The target was DNA-directed RNA polymerase from Microsporidia.

Target sequence: MDSGDASSIDESSDNNVEVIEKMVAEVKVENAERRTLPRMTKYEKAHVLGVRASQLSAGAPPFVDIGNESNPLKIAGLELNEKKIPFIIRRRLPDGSFEDWAIDELLVPGVDFQ

Starting minibinder: NLLDDVREEAEKIVEEFLAPDDPEEEKKYQSTIYPKGNPEEPLEGPIPPDKKEFLRFLRRELRPILRILAAQ

The two are predicted to dock like this:
Amino acid sequence: MDSGDASSIDESSDNNVEVIEKMVAEVKVENAERRTLPRMTKYEKAHVLGVRASQLSAGAPPFVDIGNESNPLKIAGLELNEKKIPFIIRRRLPDGSFEDWAIDELLVPGVDFQ
Amino acid sequence: NLLDDVREEAEKIVEEFLAPDDPEEEKKYQSTIYPKGNPEEPLEGPIPPDKKEFLRFLRRELRPILRILAAQ
Repeated sequence: MDSGDASSIDESSDNNVEVIEKMVAEVKVENAERRTLPRMTKYEKAHVLGVRASQLSAGAPPFVDIGNESNPLKIAGLELNEKKIPFIIRRRLPDGSFEDWAIDELLVPGVDFQ
Repeated sequence: NLLDDVREEAEKIVEEFLAPDDPEEEKKYQSTIYPKGNPEEPLEGPIPPDKKEFLRFLRRELRPILRILAAQ
């Protein structure tokens, strides 16, 4: 009559393995080595405003003084003017690497340039 | 009224996107938006590669906003 052994070691985690594989497959470009222009594209601006306006409509507190403004798209614009939107834009480059840009690191079209 | 103001502001964003591309701006990459401090949970997937998908995205994201505001 055989009992199963009580080998108790189980330290593996699928989540940890997937994180390691992802880090090996995609290379983050360090901030000092970023090579894309420090300008937000019009596509990035539109998406940031849309996502942030959606959060504001759902009740997220604004991070800037909005006075009497109630339009969530305009509020998101005020936050973007002050670069107080707490987002990271990840740019995936053609070579398979990526750059992370905080909103306050980017020049914004219609705010900082034409 | 607020609903019309939101619609008008959204149309400005769409018109900016439909305008001829800025020759100073070269889009050579896909962007994803993450919350600061949690880059493993994206707020939005890759930005759509063409104007039709972008317009569909904007209308999809704006419709819930308009419903919430109309219920106020």

Every structure and every effect on binding described here was a computational prediction, not a measurement.

The first variant made two replacements in a binder loop, Glu44→Arg and Pro48→Ala. Both original residues rested against the target's His47, and Glu44 also hydrogen-bonded to it and touched Val51. The prediction put this variant level with the start. Arg44 kept only the Val51 contact and Ala48 had no steady partner, suggesting that these links to His47 were dispensable.

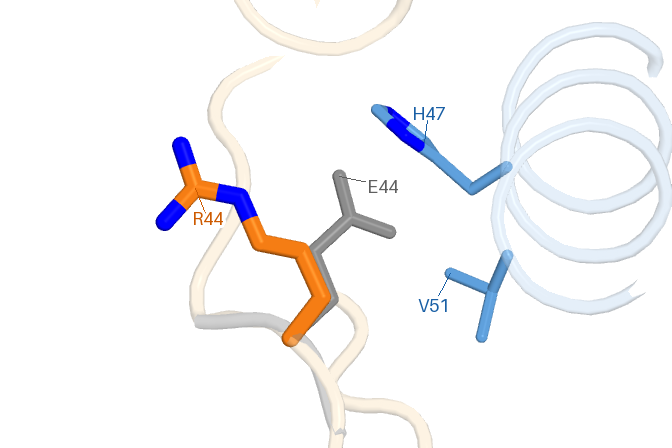
Glu44→Arg beside target His47 and Val51, with the old side chain gray, the new one orange and target residues blue. Here and below, any dashes link polar atoms that lie close in one sampled model; some don't hold up in repeat predictions, and the text doesn't count them.

Next came Glu16→Arg in the binder's first helix and Phe57→Leu in its second. Glu16 had grazed the target's Lys42 and Lys45, while Phe57 lay against His47. The pair came out behind in the prediction, and the binder could not be placed reliably. Arginine near two lysines or the loss of an aromatic ring might have hurt, but no trustworthy contacts could settle it.

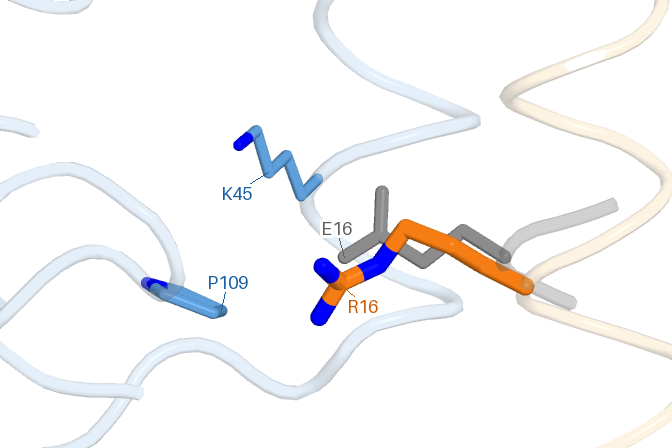
Glu16→Arg with target Lys45 and Pro109.

Glu44→Asp shortened the loop residue bonded to the target's His47, while Phe54→Leu replaced a second-helix ring resting on target Ala46. The predicted result was a tie with the start. Asp44 only skimmed the target, but Leu54 settled against its Tyr43 and His47, and binder Glu26 gained a hydrogen bond to Tyr43. Gains and losses may have cancelled.

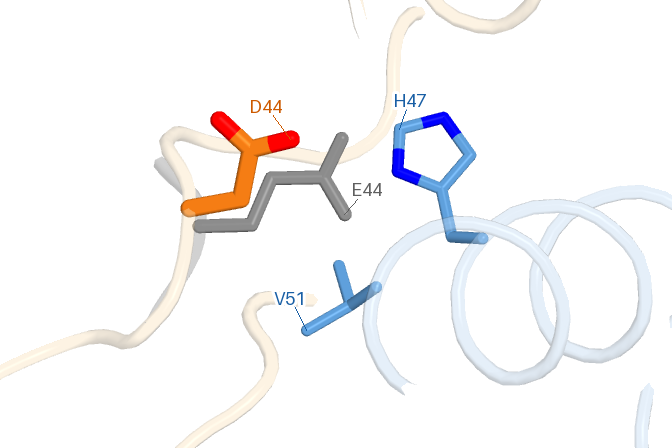
Glu44→Asp beside target His47 and Val51.

Another variant combined Phe17→Val in the first helix with Pro64→Arg in the second. Phe17 had touched the target's Tyr43 and hydrogen-bonded through its backbone to Lys42, whereas Pro64 had no steady partner. This variant came out far ahead in the prediction and became the best design so far. Val17 kept both contacts, and Arg64 merely brushed target Ser54. Further along, binder Leu69 and Gln72 gained contacts with target Ser57, although binder Lys51 now sat near the like-charged Lys42. Proline disrupts helices, so removing it plausibly helped seat the second helix, but neither replacement was tested alone.

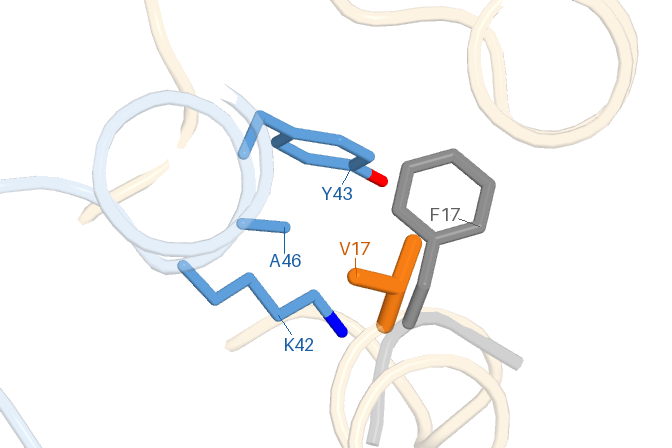
Phe17→Val with target Lys42, Tyr43 and Ala46.

On that new background, Glu61→Gln changed a second-helix residue hydrogen-bonded to target Ser54, and Gln72→Val changed the terminal residue bonded to the backbone of target Ser57. The prediction hardly moved. Gln61 lay against target Gly50 and Val72 made no lasting contact, so neither hydrogen bond appeared essential.

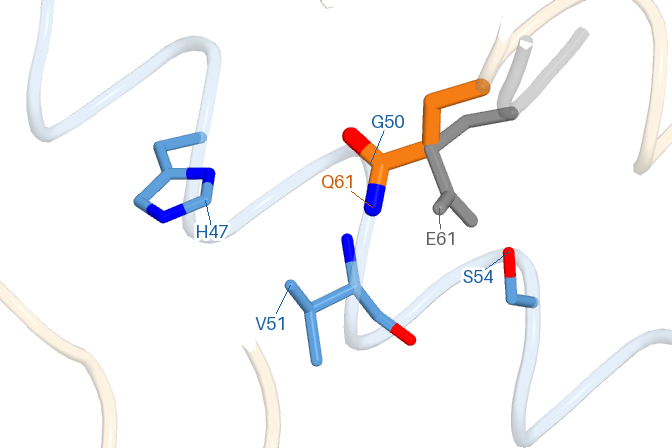
Glu61→Gln among target His47, Gly50, Val51 and Ser54.

Tyr29→Thr and Gln30→Trp altered the loop leading into the binder's strand. Tyr29 had leaned on the target's Thr36, Arg91 and Leu93, and Gln30 had paired backbone to backbone with Arg92. This variant came out even with the best design so far. Thr29 made only glancing contacts, but Trp30 preserved the backbone bond, which needs no particular side chain. Extra packing by binder Phe57 may have offset the smaller threonine.

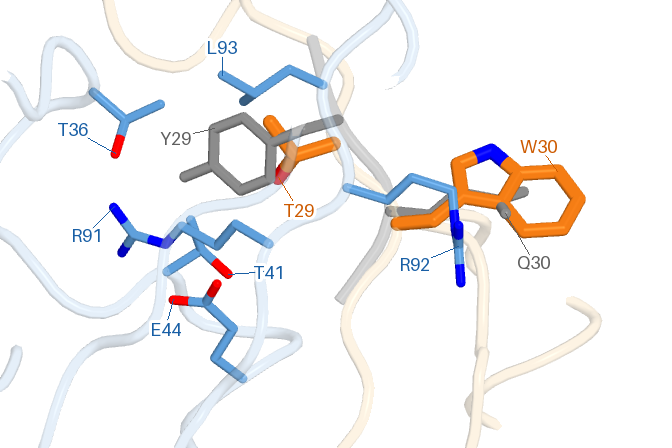
Tyr29→Thr and Gln30→Trp near target Thr36, Arg91, Arg92 and Leu93.

In the first helix, Val6→Trp and Ala10→Tyr enlarged two small residues. Val6 had sat against target Pro72, and Ala10 had just reached Leu73. In the prediction, the variant fell far behind. Trp6 met target Asn71 and Leu73 instead of Pro72, Tyr10 added little, and binder Leu2 and Leu69 lost their packing. The two rings were probably too bulky for this end of the interface.

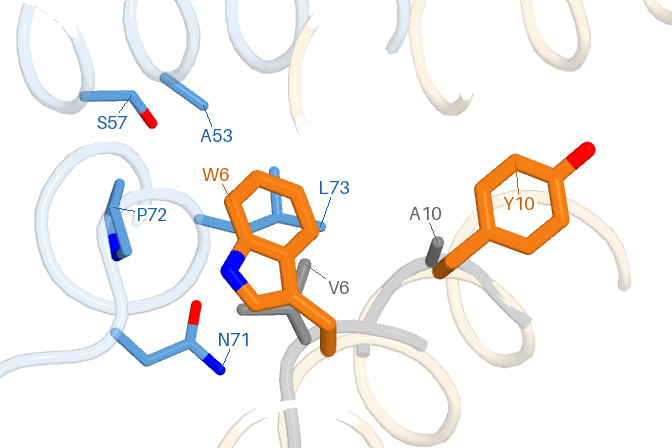
Val6→Trp and Ala10→Tyr near target Asn71, Pro72 and Leu73.

Gln30→Arg and Ile33→Lys introduced two positive charges. Gln30 had made the backbone bond to target Arg92, and Ile33, on the strand, had nestled among the target's His47, Val48 and Phe87. The variant finished about level in the prediction. However, the binder shifted, and neither new residue held a steady target contact. The tie thus described a different arrangement and gave no evidence that lysine suited that largely hydrophobic patch.

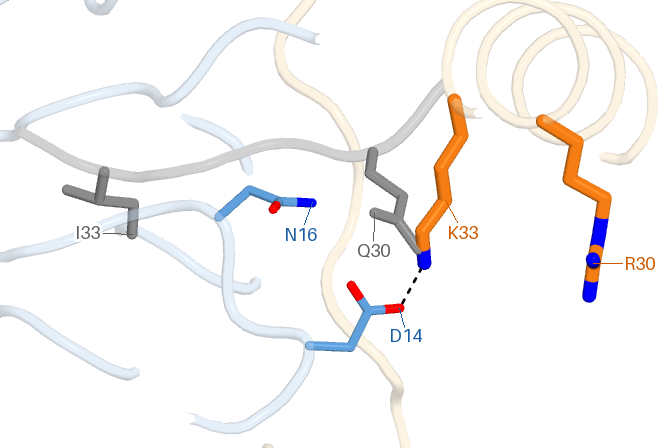
Ile33→Lys and Gln30→Arg with target Asp14 and Asn16, the old binder superimposed on the new pose.

Two loop replacements followed, Lys27→Glu and Ile47→Val. Lys27 had lightly touched target Thr41 and Tyr43, while Ile47 covered the target's Tyr43, Glu44 and His47. Predicted binding stayed about the same. Glu27 reached target Leu37, and Val47 retained only His47. New contacts from binder Pro49 and Phe57 may have made up the difference.

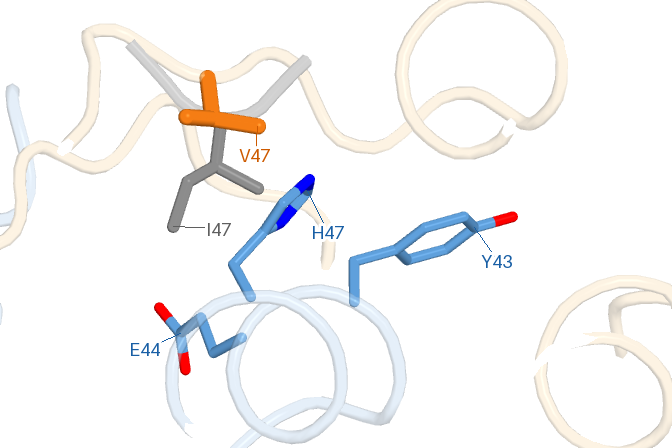
Ile47→Val beside target Tyr43, Glu44 and His47.

Lys28→Trp in the loop was paired with Pro35→Leu in the strand. The old residues had only grazed the target's Pro94 and Pro86, respectively. The pair came out ahead in the prediction, and both replacements were carried forward. Trp28 lay against target Tyr43, while Leu35 brushed Pro86 and Phe87. The benefit could have come from the added packing, from relieving the strand of a proline, or from both.

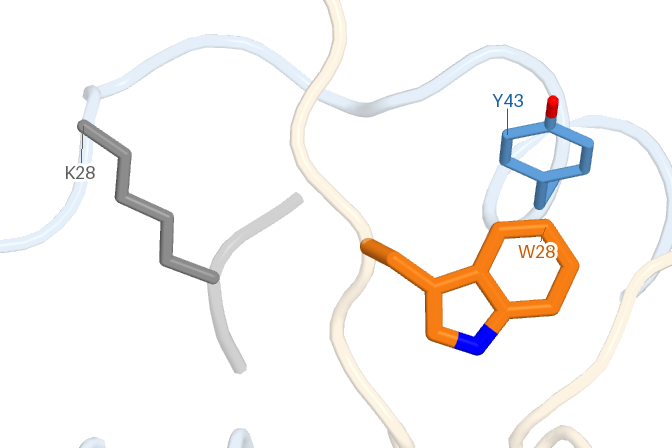
Lys28→Trp with target Tyr43, the old binder superimposed on the new pose.

Ala19→Gly and Lys27→Gly removed two loop side chains. Ala19 had bonded through its backbone to target Lys42, and Lys27 had skimmed Leu37, Thr41 and Tyr43. The prediction showed no real change. Gly19 kept its bond and Gly27 had no steady contact, suggesting that neither side chain contributed much. Binder Glu25 also lost a salt bridge to target Arg39.

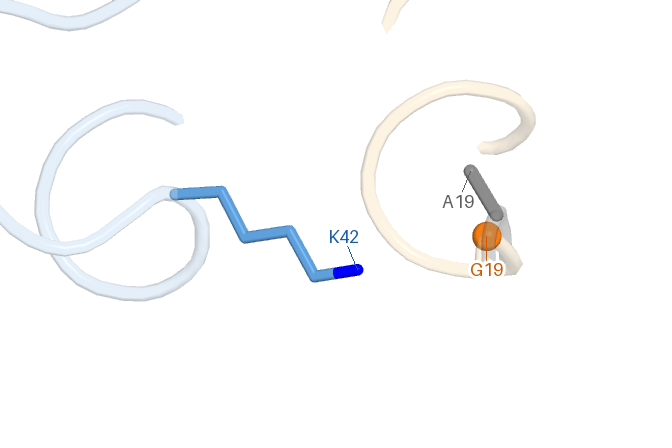
Ala19→Gly beside target Lys42.

Ile13→Tyr and Ile65→Phe put an aromatic ring on each helix. Ile13 had fitted against the target's Ala46, Leu49 and Leu73, and Ile65 against Ala53, Ser54 and Leu73. This variant trailed the best design so far in the prediction. Both rings found partners, but binder Leu2, Val6 and Leu62 lost contacts with target Ser70, Pro72 and Leu73. The larger side chains may have propped their neighbors away from the surface.

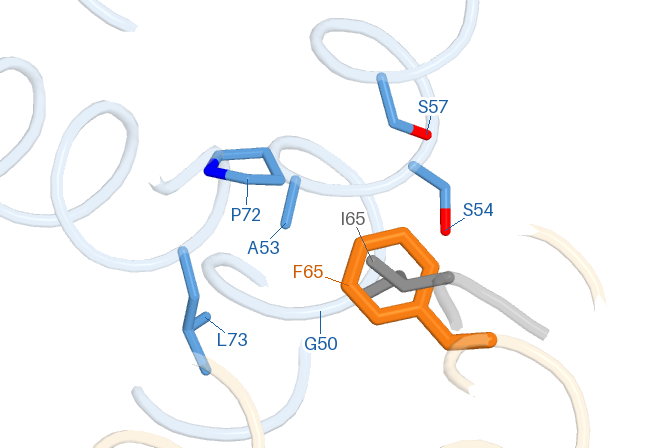
Ile65→Phe among target Ala53, Ser54, Ser57, Pro72 and Leu73.

The next variant carried Tyr29→Trp and Tyr34→Glu. Tyr29 had touched target Thr36, Thr41 and Arg91. On the strand, Tyr34 had paired with the backbone of target Ile88 while lying against Arg90 and hydrogen-bonding to it. The prediction placed this variant behind. Trp29 traded Thr41 for Leu93, and Glu34 kept the pairing and formed a salt bridge with Arg90. That bridge was possibly a poor substitute for a ring against the arginine, though the tryptophan could also have been responsible.

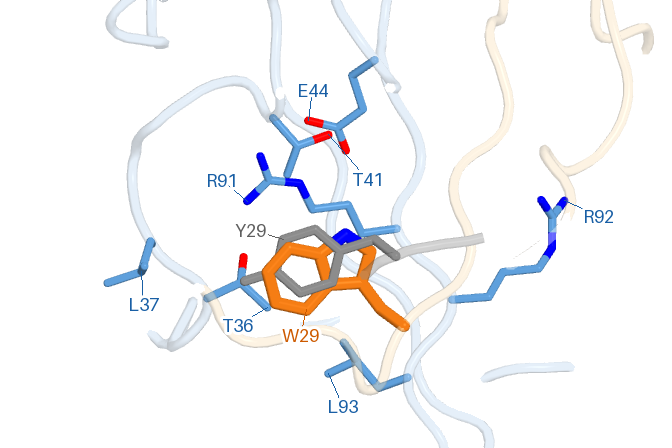
Tyr29→Trp near target Thr36, Thr41, Arg91 and Leu93.

Glu25→Ile and Glu44→Tyr replaced two acidic loop residues, the first bridged to target Arg39 and the second resting on His47 and Val51. Together they came out behind in the prediction. Ile25 touched target Phe113 instead, and Tyr44 kept the same partners. Losing the salt bridge may have mattered, but the double-glycine variant had lost it without penalty, so the contacts left the cause unclear.

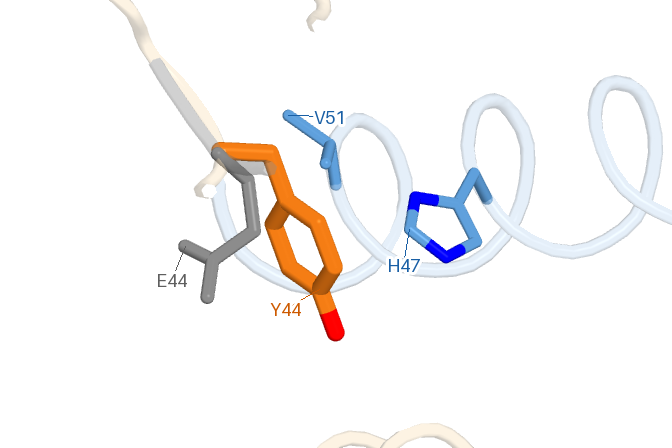
Glu44→Tyr beside target His47 and Val51.

Trp28→Gln changed the loop residue lying on target Tyr43, and Glu61→Ile changed a helix residue that by now only skimmed the target's His47, Gly50, Val51 and Ser54. The variant moved ahead in the prediction, becoming the best design so far. Gln28 still touched Tyr43, while Ile61 and binder Ile65 both closed onto Gly50. Glycine leaves room on a helix surface that a nonpolar side chain can cover. This may explain why the polar Gln61 had earlier reached the same spot without benefit, although neither was tested alone.

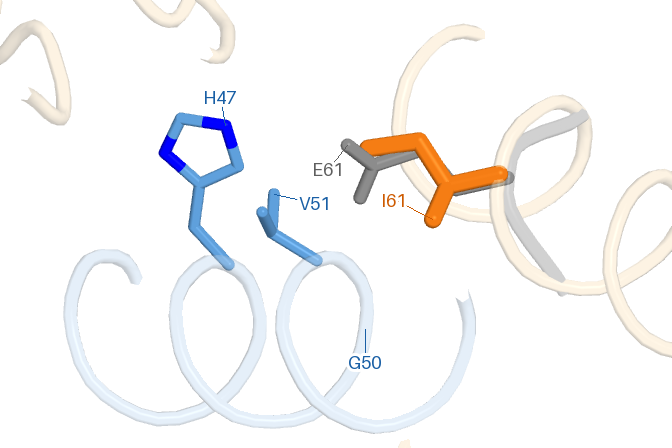
Glu61→Ile with target His47, Gly50 and Val51.

From there, Gln28→Leu altered the same contact with target Tyr43, and Ile33→Thr shrank the strand residue seated among target His47, Val48, Val51 and Phe87. The prediction left this pair behind. Leu28 stayed on Tyr43, and Thr33 hydrogen-bonded to His47 and touched Phe87 but no longer packed against either valine. A polar bond probably could not repay the lost hydrophobic packing.

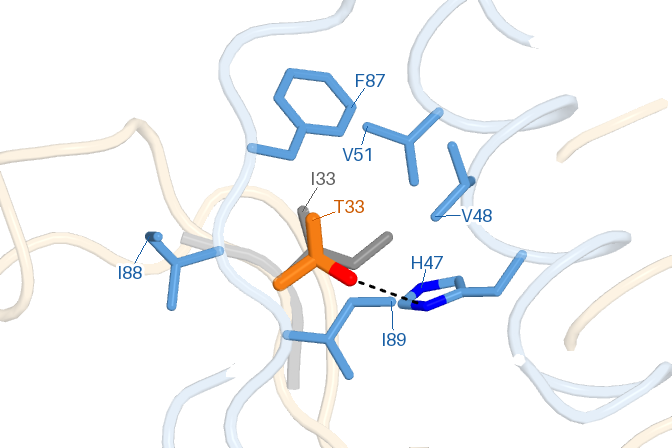
Ile33→Thr among target His47, Val48, Val51 and Phe87.

Tyr34→Glu appeared again, now with Lys51→Arg in the second helix. Tyr34 had rested on target Arg90, and Lys51 had sat near target Lys42. This combination came out far behind in the prediction. Glu34 bridged to Arg90 but also approached the target's negative Asp100, while Arg51 kept a positive charge beside Lys42. Both variants containing Glu34 had lost ground, which pointed to a preference for tyrosine without proving it.

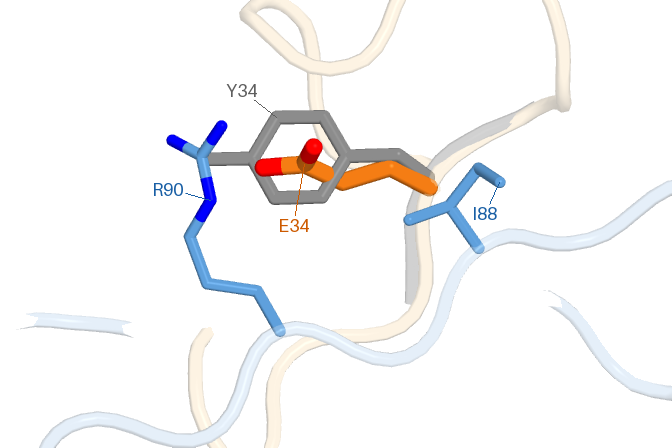
Tyr34→Glu beside target Ile88 and Arg90.

Lys51→Tyr removed the positive charge near target Lys42, and Gln72→Leu removed the side chain bonded to the backbone of target Ser57. The variant landed behind in the prediction. Tyr51 lay against target Tyr43, and Leu72 just brushed Ser57. The contacts did not readily explain this, since an earlier variant had given up the same hydrogen bond at no evident cost.

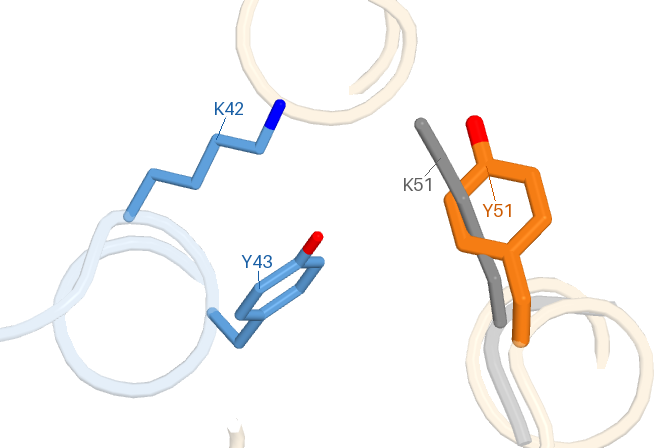
Lys51→Tyr beside target Lys42 and Tyr43.

The best design overall carried Phe17→Val, Lys28→Gln, Pro35→Leu, Glu61→Ile and Pro64→Arg. It came out far ahead of the start in the prediction, with a confidently modelled interface.

Final sequence: NLLDDVREEAEKIVEEVLAPDDPEEEKQYQSTIYLKGNPEEPLEGPIPPDKKEFLRFLRRILRRILRILAAQ

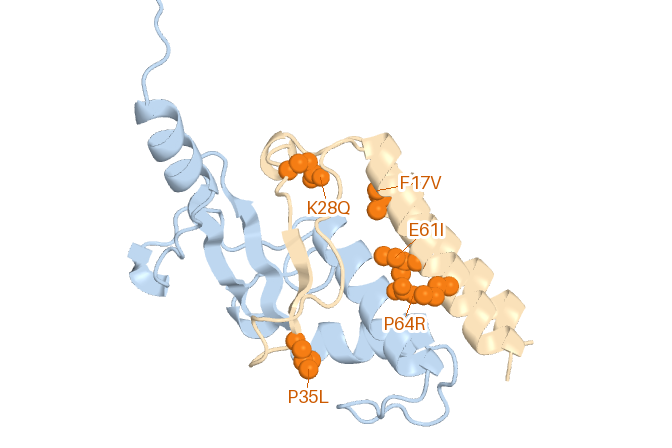
The final complex, with the target pale blue, the binder pale orange and side chains that differ from the start as orange spheres.

For this target, the predictions favored compact hydrophobic side chains on the binder's helices: Val6, Ile13, Ile61 and Ile65 covered the target's surface from Ala46 to Ser54 and around Pro72 and Leu73. They also favored a strand paired with the target's backbone from Pro86 to Arg92, with hydrophobic Ile33 against target Val48, Val51 and Phe87, and aromatic Tyr34 against target Arg90. Acidic binder residues 21, 24 and 25 met target Lys42 and Arg39, though their individual value was not established, and binder positions 19, 27 and 30 appeared tolerant.

Because replacements came in pairs, the things to avoid remained inferences: prolines at binder positions 35 and 64, bulky rings at 6, 10, 13 and 65, a polar residue at 33, and glutamate at 34, even when it offered a salt bridge.